Biochemist: Which surface does the binder cover on our target, the group 1 truncated hemoglobin from an Oxalobacteraceae bacterium?

The target sequence is: MPSAIEQTIFDQYGGIPVVTEIVRDFYKRVMRRPNLRRYFLNVDVDHLIQHQIAFVSIAMGRMPHHYVGRNMRAAHQGRGITGASFNLMLELLSDTLNAHGFAENDVLQVLANVSTYKSQIVER

The starting binder, a 117-residue nanobody, is: EVQLVESGGGLVQPGGSLRLSCVGSGRVVRTGYMGWYRQAPGQEPEFLARILIHGFILYADSVKGRFTISRDLAKSTVYLQMDYLKPEDTAVYYCNARDPRTDKEAWGQGTQVTVSS

Predicted structure:
């Protein structure tokens, strides 16, 4: 009767295993771009990936957490990420989601959700 | 082979407006990430705006609120509406398409925009 437990993008596409593949593929694409790769030199990539799995899961509609914003700022603080680099990362995330068969409206929603955190990621 | 042709550049006074057009060949406007860049003499090209295949739009902070990207899929055309133009907006403006499957890019020849008092 109630459809209040609407299937999230996270659940619809297969949850953590799929998000893990997306995040790993996303960072492969990021690392192929020298201007982006420099932000992640000398970083424990596996540890970063675990935090990003949590973040992307929330962007895909898993239960939101007020904690995400602080973790995102902490993970990116001091790296000097520009608005231009953030925009390029959104393009690469779009590429990744498209490559994994996400429907157009679902890609748009994930990108919109990630964009709400721009001020916590970008340093001028 | 992808071809992009810009038009709509010209001379305008500060505070004025211009609309640039970019006609793309084939299905490039529908299937590519369409964007605009500009380059002033002696400077690196500057990203301005991009519209992704599903309609998501990105803007450079420098032009957000003043420039608007849009497209008309039926006319295979992407637009850049530029409002409140300033002398520092003077540049050659280029249309760009990136194929998200292959990462190949295409560029137009550019159109000159001059903003002078």
């Amino acid at each position: 009767m109630p459809s209040a437990i609407e299937q999230t993008i996270f659940d619809q596409y297969g949850g953590i295993p799929v998000v893990t593949e997306i995040v790993r593929d996303f960072y492969k694409r990021v690392m192929r771009r020298p201007n982006l790769r420099r932000y992640f030199l000398n970083v424990d990539v596996d540890h970063l990936i675990q935090h990003q799995i949590a973040f992307v899961s929330i962007a895909m509609g898993r239960m939101p957490h007020h904690y995400v914003g602080r973790n995102m700022r902490a993970a990116h603080q001091g790296r000097g990420i520009t608005g231009a680099s953030f925009n390029l990362m959104l393009e690469l995330l779009s590429d990744t989601l498209n490559a994994h068969g996400f429907a157009e409206n679902d890609v748009l929603q994930v990108l919109a959700n990630v964009s709400t955190y721009k001020s916590q990621i970008v340093e001028r | 082979e992808v071809q992009l042709v810009e038009s709509g550049g010209g001379l305008v006074q500060p505070g004025g407006s211009l609309r640039l057009s970019c006609v793309g060949s084939g299905r490039v406007v529908r299937t590519g990430y369409m964007g605009w860049y500009r380059q002033a003499p002696g400077q690196e090209p500057e990203f301005l705006a991009r519209i992704l295949i599903h309609g998501f739009i990105l803007y450079a902070d420098s032009v957000k609120g003043r420039f608007t990207i849009s497209r008309d899929l039926a006319k295979s055309t992407v637009y850049l509406q530029m409002d409140y133009l300033k002398p520092e907006d003077t540049a050659v403006y280029y249309c760009n398409a990136r194929d998200p499957r292959t990462d190949k890019e295409a560029w137009g020849q550019g159109t000159q925009v001059t903003v002078s008092s």

Structural biologist: A mostly helical patch, including the target's acidic Glu91 and Asp95, polar Asn87, Ser94 and Asn98, and hydrophobic Leu90, Val107, Leu108 and Leu111. All structures and binding effects here are computed rather than measured. Nanobody numbering simply follows the chain.

Biochemist: The first trial is p.Leu58Pro, in the binder's CDR2, where leucine rests against target Asn87, Leu90 and Glu91. Is it expected to increase affinity?

Structural biologist: No, a large decrease is expected, and no reliable binding pose emerges. Proline probably sacrifices leucine's packing, and its ring may distort the backbone.

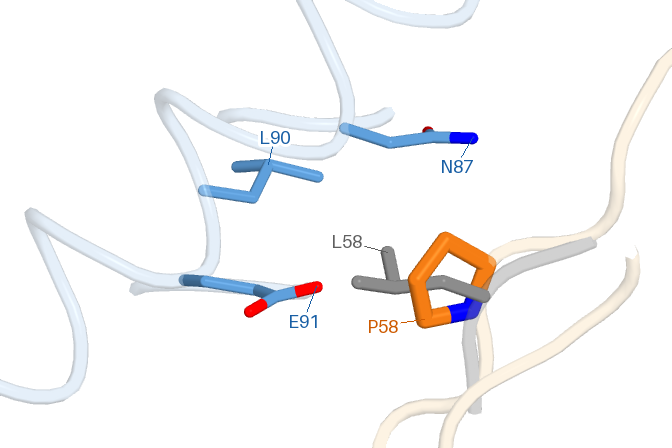
p.Leu58Pro overlaid on the earlier pose, with the old side chain gray, the new one orange, and target Asn87, Leu90 and Glu91 blue. Dashes in these pictures mark polar contacts in a single prediction; only those that persist from model to model count as bonds in the text.

Biochemist: In CDR3, Pro100 only grazes target Asp95. Keep or toss p.Pro100Tyr?

Structural biologist: Keep; predicted binding improves, and this becomes the working design. Tyrosine lies against target Asp95 and Asn98, so its larger ring probably covers surface that proline hardly reaches.

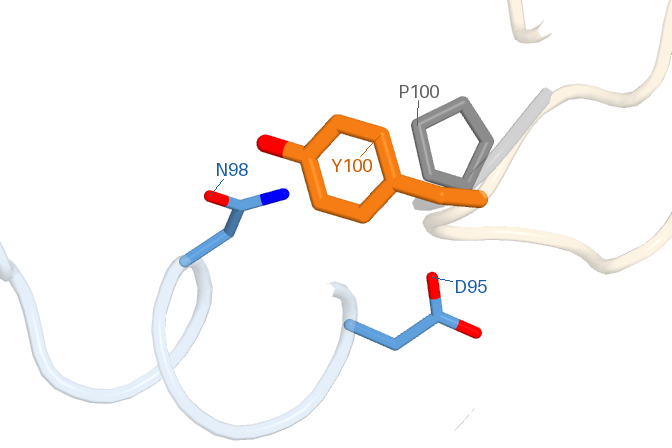
p.Pro100Tyr beside target Asp95 and Asn98.

Biochemist: His54 in CDR2 hydrogen-bonds to target Ser94 and touches Glu104 and Val107. How would you classify p.His54Trp: affinity-enhancing, affinity-reducing or neutral?

Structural biologist: Strongly affinity-reducing, by prediction. The binder has no convincing placement. Tryptophan's double ring may fit poorly here, or fail to replace histidine's polar contact.

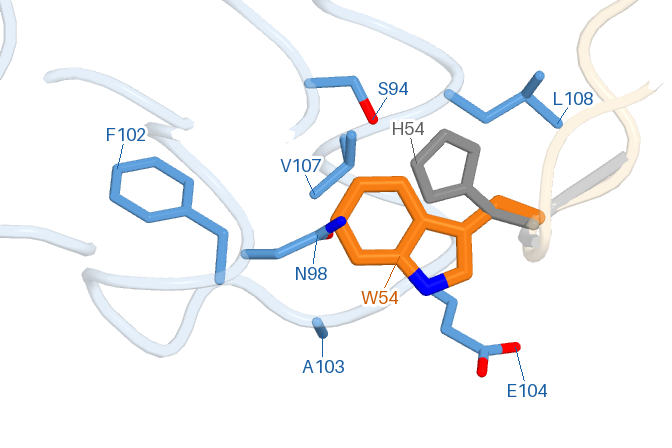
p.His54Trp overlaid on the earlier pose, near target Ser94, Glu104 and Val107.

Biochemist: Next comes p.Leu58Pro again, now with the binder's Tyr100 present. Leucine still contacts target Asn87, Leu90 and Glu91. Should affinity rise?

Structural biologist: No, a steep fall is again expected, with no dependable pose. The added CDR3 packing apparently cannot make up for proline here.

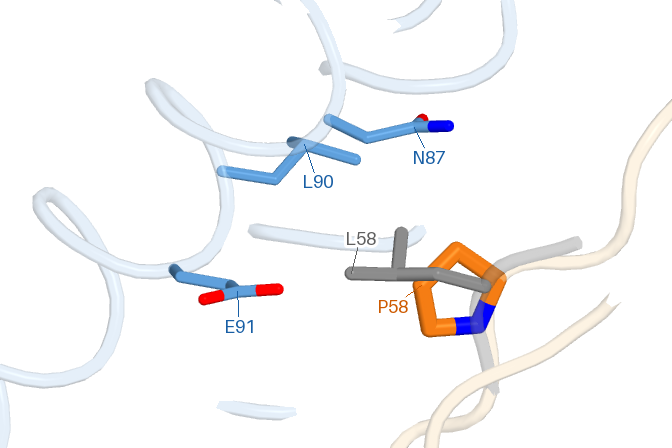
p.Leu58Pro beside target Asn87, Leu90 and Glu91.

Biochemist: The binder's Arg98, in CDR3, forms salt bridges with target Glu91 and Asp95 but sits near the target's positive Arg33. Keep or toss p.Arg98Trp?

Structural biologist: Toss; modelled binding is far worse, and the complex is uncertain. Tryptophan removes a like-charge pairing but can form neither salt bridge, which probably matters more.

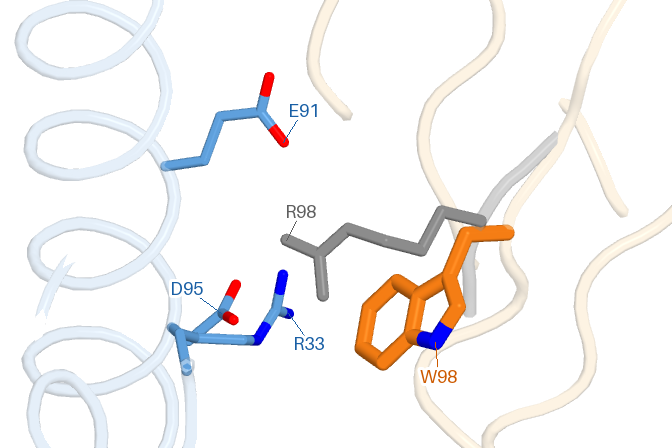
p.Arg98Trp overlaid on the earlier pose, near target Arg33, Glu91 and Asp95.

Biochemist: This trial combines p.Tyr33Val, p.Leu52Met and p.Phe56Arg. Tyr33 in CDR1 hydrogen-bonds to target Ser94, Asp95 and Asn98. In CDR2, Leu52 brushes target Glu91, Ser94 and Leu111, while Phe56 sits against target Leu90, Leu108, Leu111 and Ala112. How does it classify?

Structural biologist: As sharply affinity-reducing in the prediction, without a trustworthy pose. Valine cannot make tyrosine's hydrogen bonds, and arginine brings charge to a hydrophobic patch. Either could hurt, but the three effects cannot be separated.

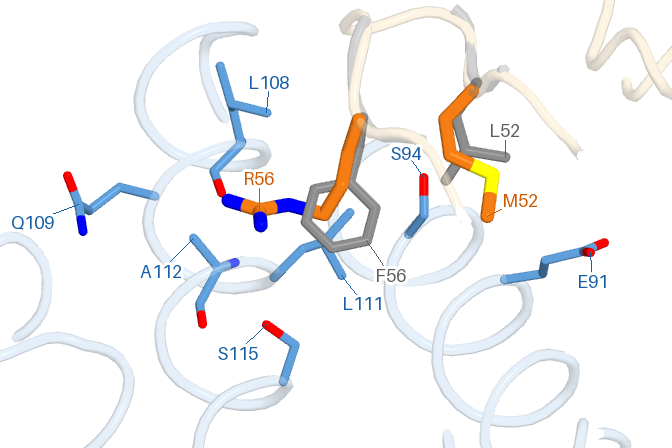
p.Phe56Arg and p.Leu52Met overlaid on the earlier pose, near target Glu91, Ser94, Leu108 and Leu111.

Biochemist: Now p.Tyr33Phe, p.Arg50Tyr and p.Tyr59Phe. The binder's Tyr33 has those same hydrogen bonds. In CDR2, Arg50 forms a salt bridge with target Glu91, and the backbone of Tyr59 hydrogen-bonds to target Asn87. Is higher affinity expected?

Structural biologist: No, much lower affinity is expected, and no clear arrangement emerges. Losing the hydroxyl at binder position 33 or the charge at 50 is a plausible cause, though neither is isolated.

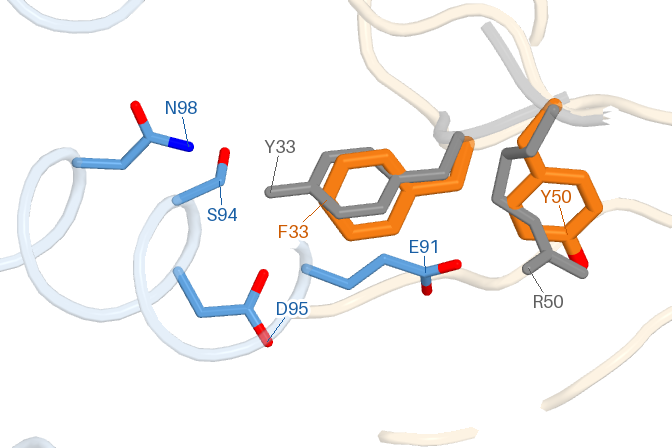
p.Tyr33Phe and p.Arg50Tyr overlaid on the earlier pose, near target Glu91, Ser94, Asp95 and Asn98.

Biochemist: What about p.Arg50Lys alone, replacing the arginine that both touches and pairs with target Glu91? Keep or toss?

Structural biologist: Keep; computed binding improves, so Lys50 joins Tyr100 in the working design. Lysine retains the packing and the salt bridge. Meanwhile, the binder's Arg98 gains packing against target Glu91, and its Leu58 loses that contact. The slimmer cation may let its neighbours settle differently, but the contacts don't clearly explain the gain.

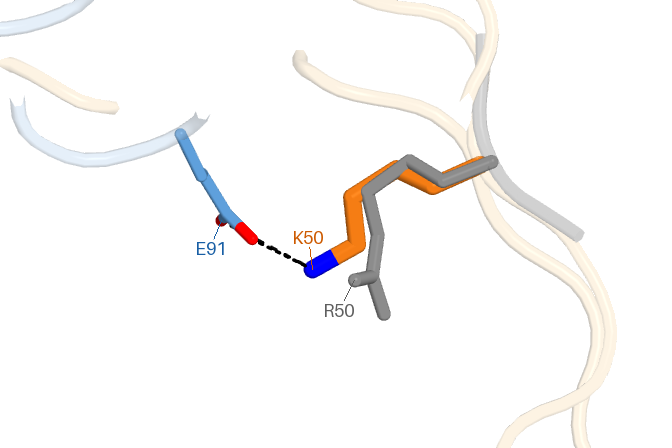
p.Arg50Lys beside target Glu91.

Biochemist: Classify p.Tyr33Glu with p.Tyr59Trp and p.Arg98His. The binder's Tyr33 touches target Glu91 and hydrogen-bonds to Ser94, Asp95 and Asn98. Its Tyr59 backbone bonds to target Asn87, and its Arg98 bridges target Glu91 and Asp95.

Structural biologist: Predicted to be heavily affinity-reducing, with no credible docking. Adding a negative charge and removing a positive one beside two target acids is probably unfavorable, although no single mutation can be blamed.

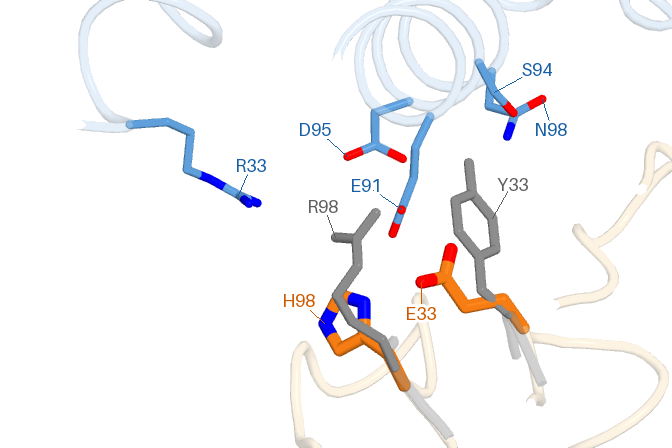
p.Tyr33Glu and p.Arg98His overlaid on the earlier pose, near target Arg33, Glu91, Asp95 and Asn98.

Biochemist: The binder's His54 now touches target Glu104, Val107 and Leu108 and still hydrogen-bonds to Ser94. Is p.His54Tyr expected to increase affinity?

Structural biologist: No, a large decrease is expected, and the pose is unresolved. With its present neighbours, tyrosine may be unable to settle where it can replace histidine's hydrogen bond.

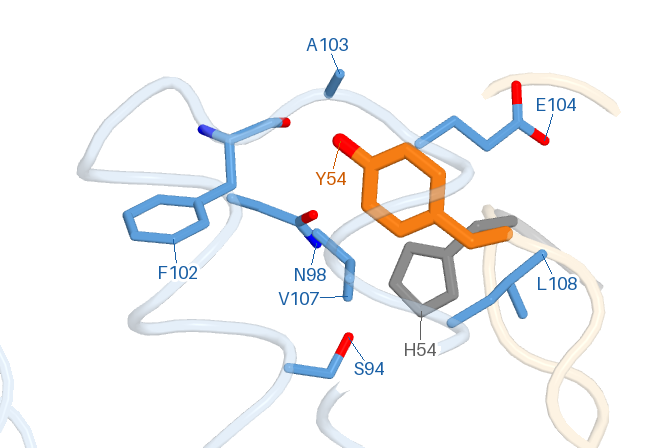
p.His54Tyr overlaid on the earlier pose, near target Ser94, Asn98, Glu104 and Val107.

Biochemist: The binder's Tyr59 reaches target Asn87 through its backbone. Keep or toss p.Tyr59Asn?

Structural biologist: Either; predicted binding is about the same, and the working design retains tyrosine. Asparagine makes the same backbone hydrogen bond, which probably explains why the swap matters little.

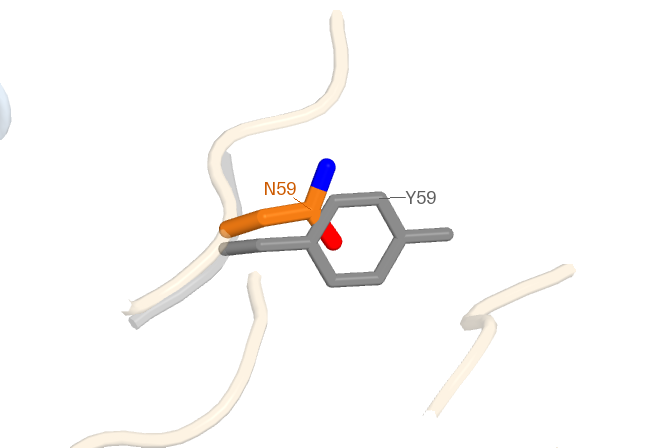
p.Tyr59Asn, with no target residue close enough to be drawn.

Biochemist: Next are p.Gly55Ala, p.Leu58Gln and p.Arg98Lys together. Gly55 in CDR2 skims target Leu108, binder Leu58 contacts target Asn87 and Leu90, and binder Arg98 pairs with target Glu91 and Asp95. Enhancing, reducing or neutral?

Structural biologist: Reducing, by a wide computed margin, with no secure placement. Alanine might crowd the loop, glutamine is less suited to hydrophobic packing, and lysine might not span both acids. Which matters most is unknown.

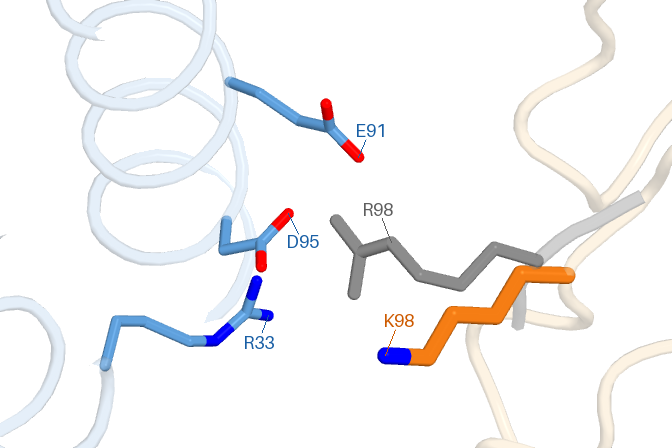
p.Arg98Lys overlaid on the earlier pose, near target Arg33, Glu91 and Asp95.

Biochemist: Consider p.Tyr33Phe, p.Ile53Lys and p.Asp103Glu. Binder Tyr33 hydrogen-bonds to target Ser94, Asp95 and Asn98, Ile53 in CDR2 lightly contacts target Asn98, and Asp103 in CDR3 forms a salt bridge with target Arg33. Should we expect a gain in affinity?

Structural biologist: No, a large loss is expected, and the binder cannot be placed reliably. The missing tyrosine hydroxyl is again a suspect, but the new lysine or the longer acid could also contribute.

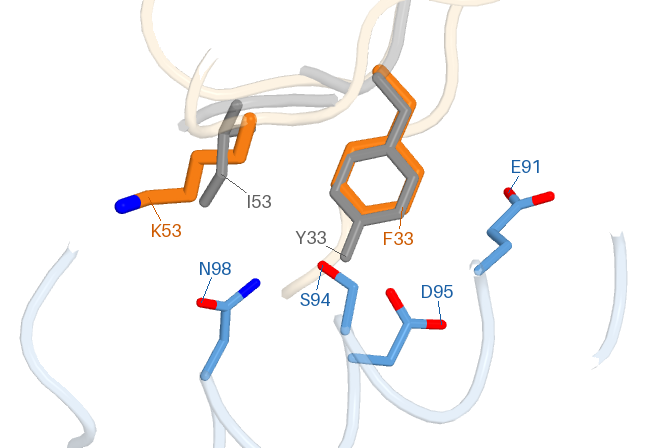
p.Tyr33Phe and p.Ile53Lys beside target Glu91, Ser94, Asp95 and Asn98.

Biochemist: Keep or toss p.Leu52Arg with p.Phe56Thr and p.Tyr100Phe? Binder Leu52 rests on target Glu91, Phe56 on target Leu90, Leu108 and Leu111, and Tyr100 on target Asp95 and Asn98.

Structural biologist: Toss; predicted binding worsens greatly, leaving no well-defined complex. Threonine probably covers the target's leucines poorly, and arginine may not fit in leucine's place. This trial cannot apportion the loss among the three.

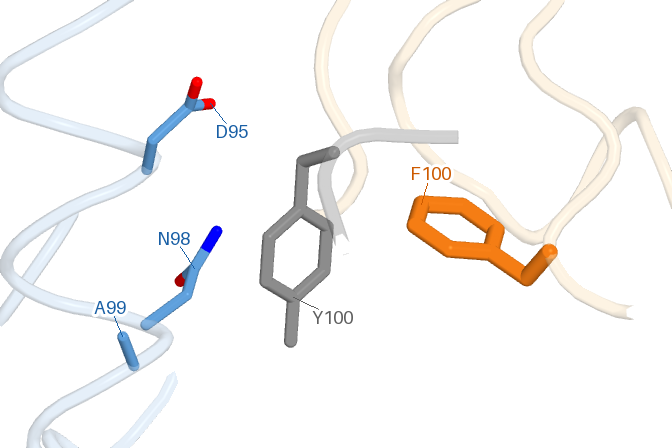
p.Tyr100Phe overlaid on the earlier pose, near target Asp95, Asn98 and Ala99.

Biochemist: How would you classify p.His54Asn, p.Leu58Ser and p.Tyr59Leu combined? Binder His54 contacts target Ser94, Glu104, Val107 and Leu108, Leu58 touches target Asn87 and Leu90, and Tyr59 has its backbone bond to target Asn87.

Structural biologist: Strongly affinity-reducing, as modelled, with the pose in doubt. Smaller polar side chains at binder positions 54 and 58 may give up hydrophobic packing, though their separate effects are unknown.

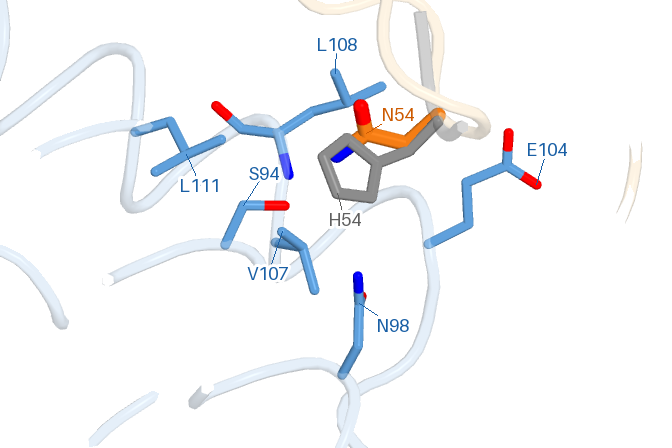
p.His54Asn overlaid on the earlier pose, near target Ser94, Glu104, Val107 and Leu108.

Biochemist: Now take p.Tyr33His, p.His54Tyr and p.Tyr100Pro. Binder Tyr33 lies against target Glu91 and Asp95 and hydrogen-bonds to Ser94, Asp95 and Asn98. Binder His54 bonds to target Ser94 and touches Glu104, Val107 and Leu108, while binder Tyr100 covers target Asp95 and Asn98. Is affinity expected to increase?

Structural biologist: Yes, an increase is expected, and all three enter the working design. His33 touches target Glu91 and hydrogen-bonds to Asp95. Binder Tyr54 hydrogen-bonds to target Asn98 and lies against it, Glu104, Val107 and Leu108. The restored Pro100 just grazes target Asp95, and binder Arg98 loses its packing against target Glu91 but retains both salt bridges.

Since p.His54Tyr alone is predicted to bind far worse, context matters. Perhaps smaller residues at binder positions 33 and 100 free target Asn98 for the new tyrosine, but no single mutation can take the credit.

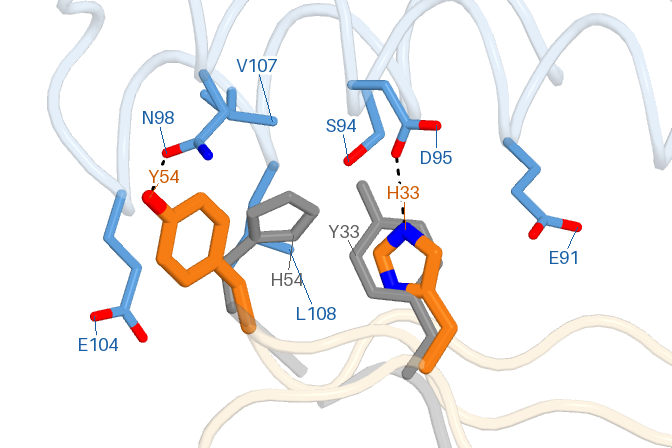
p.His54Tyr and p.Tyr33His beside target Glu91, Asp95, Asn98, Glu104, Val107 and Leu108.

Biochemist: Which design is best overall?

Structural biologist: That one, which differs from the start by p.Tyr33His, p.Arg50Lys and p.His54Tyr. Its predicted binding is far better than the starting nanobody's, and its interface is modelled with confidence.

Its sequence is: EVQLVESGGGLVQPGGSLRLSCVGSGRVVRTGHMGWYRQAPGQEPEFLAKILIYGFILYADSVKGRFTISRDLAKSTVYLQMDYLKPEDTAVYYCNARDPRTDKEAWGQGTQVTVSS

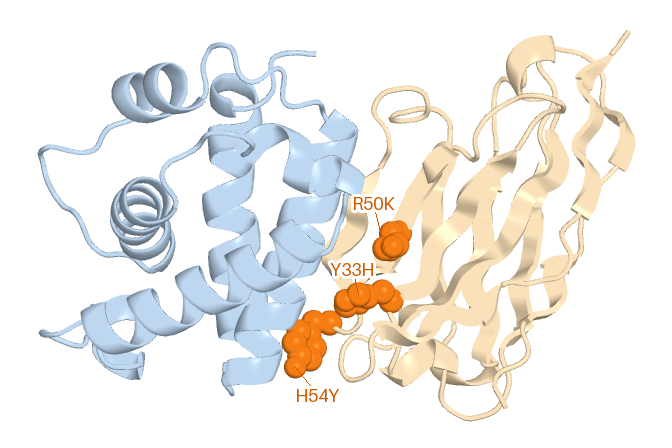
The whole final complex, with the target pale blue, the binder pale orange, and side chains that differ from the start as orange spheres.

Biochemist: So what does this target want from a binder?

Structural biologist: The predictions favor positive side chains facing target Glu91 and Asp95, with lysine at binder position 50 and arginine at 98. They favor hydrophobic cover, from Phe56 over target Leu108 and Leu111 and from Leu58 over target Leu90, though the evidence for Phe56 comes from combined mutations. Binder positions 33 and 54 suit hydrogen-bonding rings chosen together, with His33 and Tyr54 faring best alongside Pro100. The binder's framework Asp61 and CDR3 Asp103 add salt bridges to target Lys118 and Arg33, respectively, while binder position 59 works through its backbone and tolerates asparagine.

In the binder, the predictions argue against proline at 58, tryptophan at 54 or 98, and tyrosine at 54 without accompanying changes. More tentatively, they disfavor an acid or a nonpolar side chain at 33, and polar or charged replacements at 56 and 58.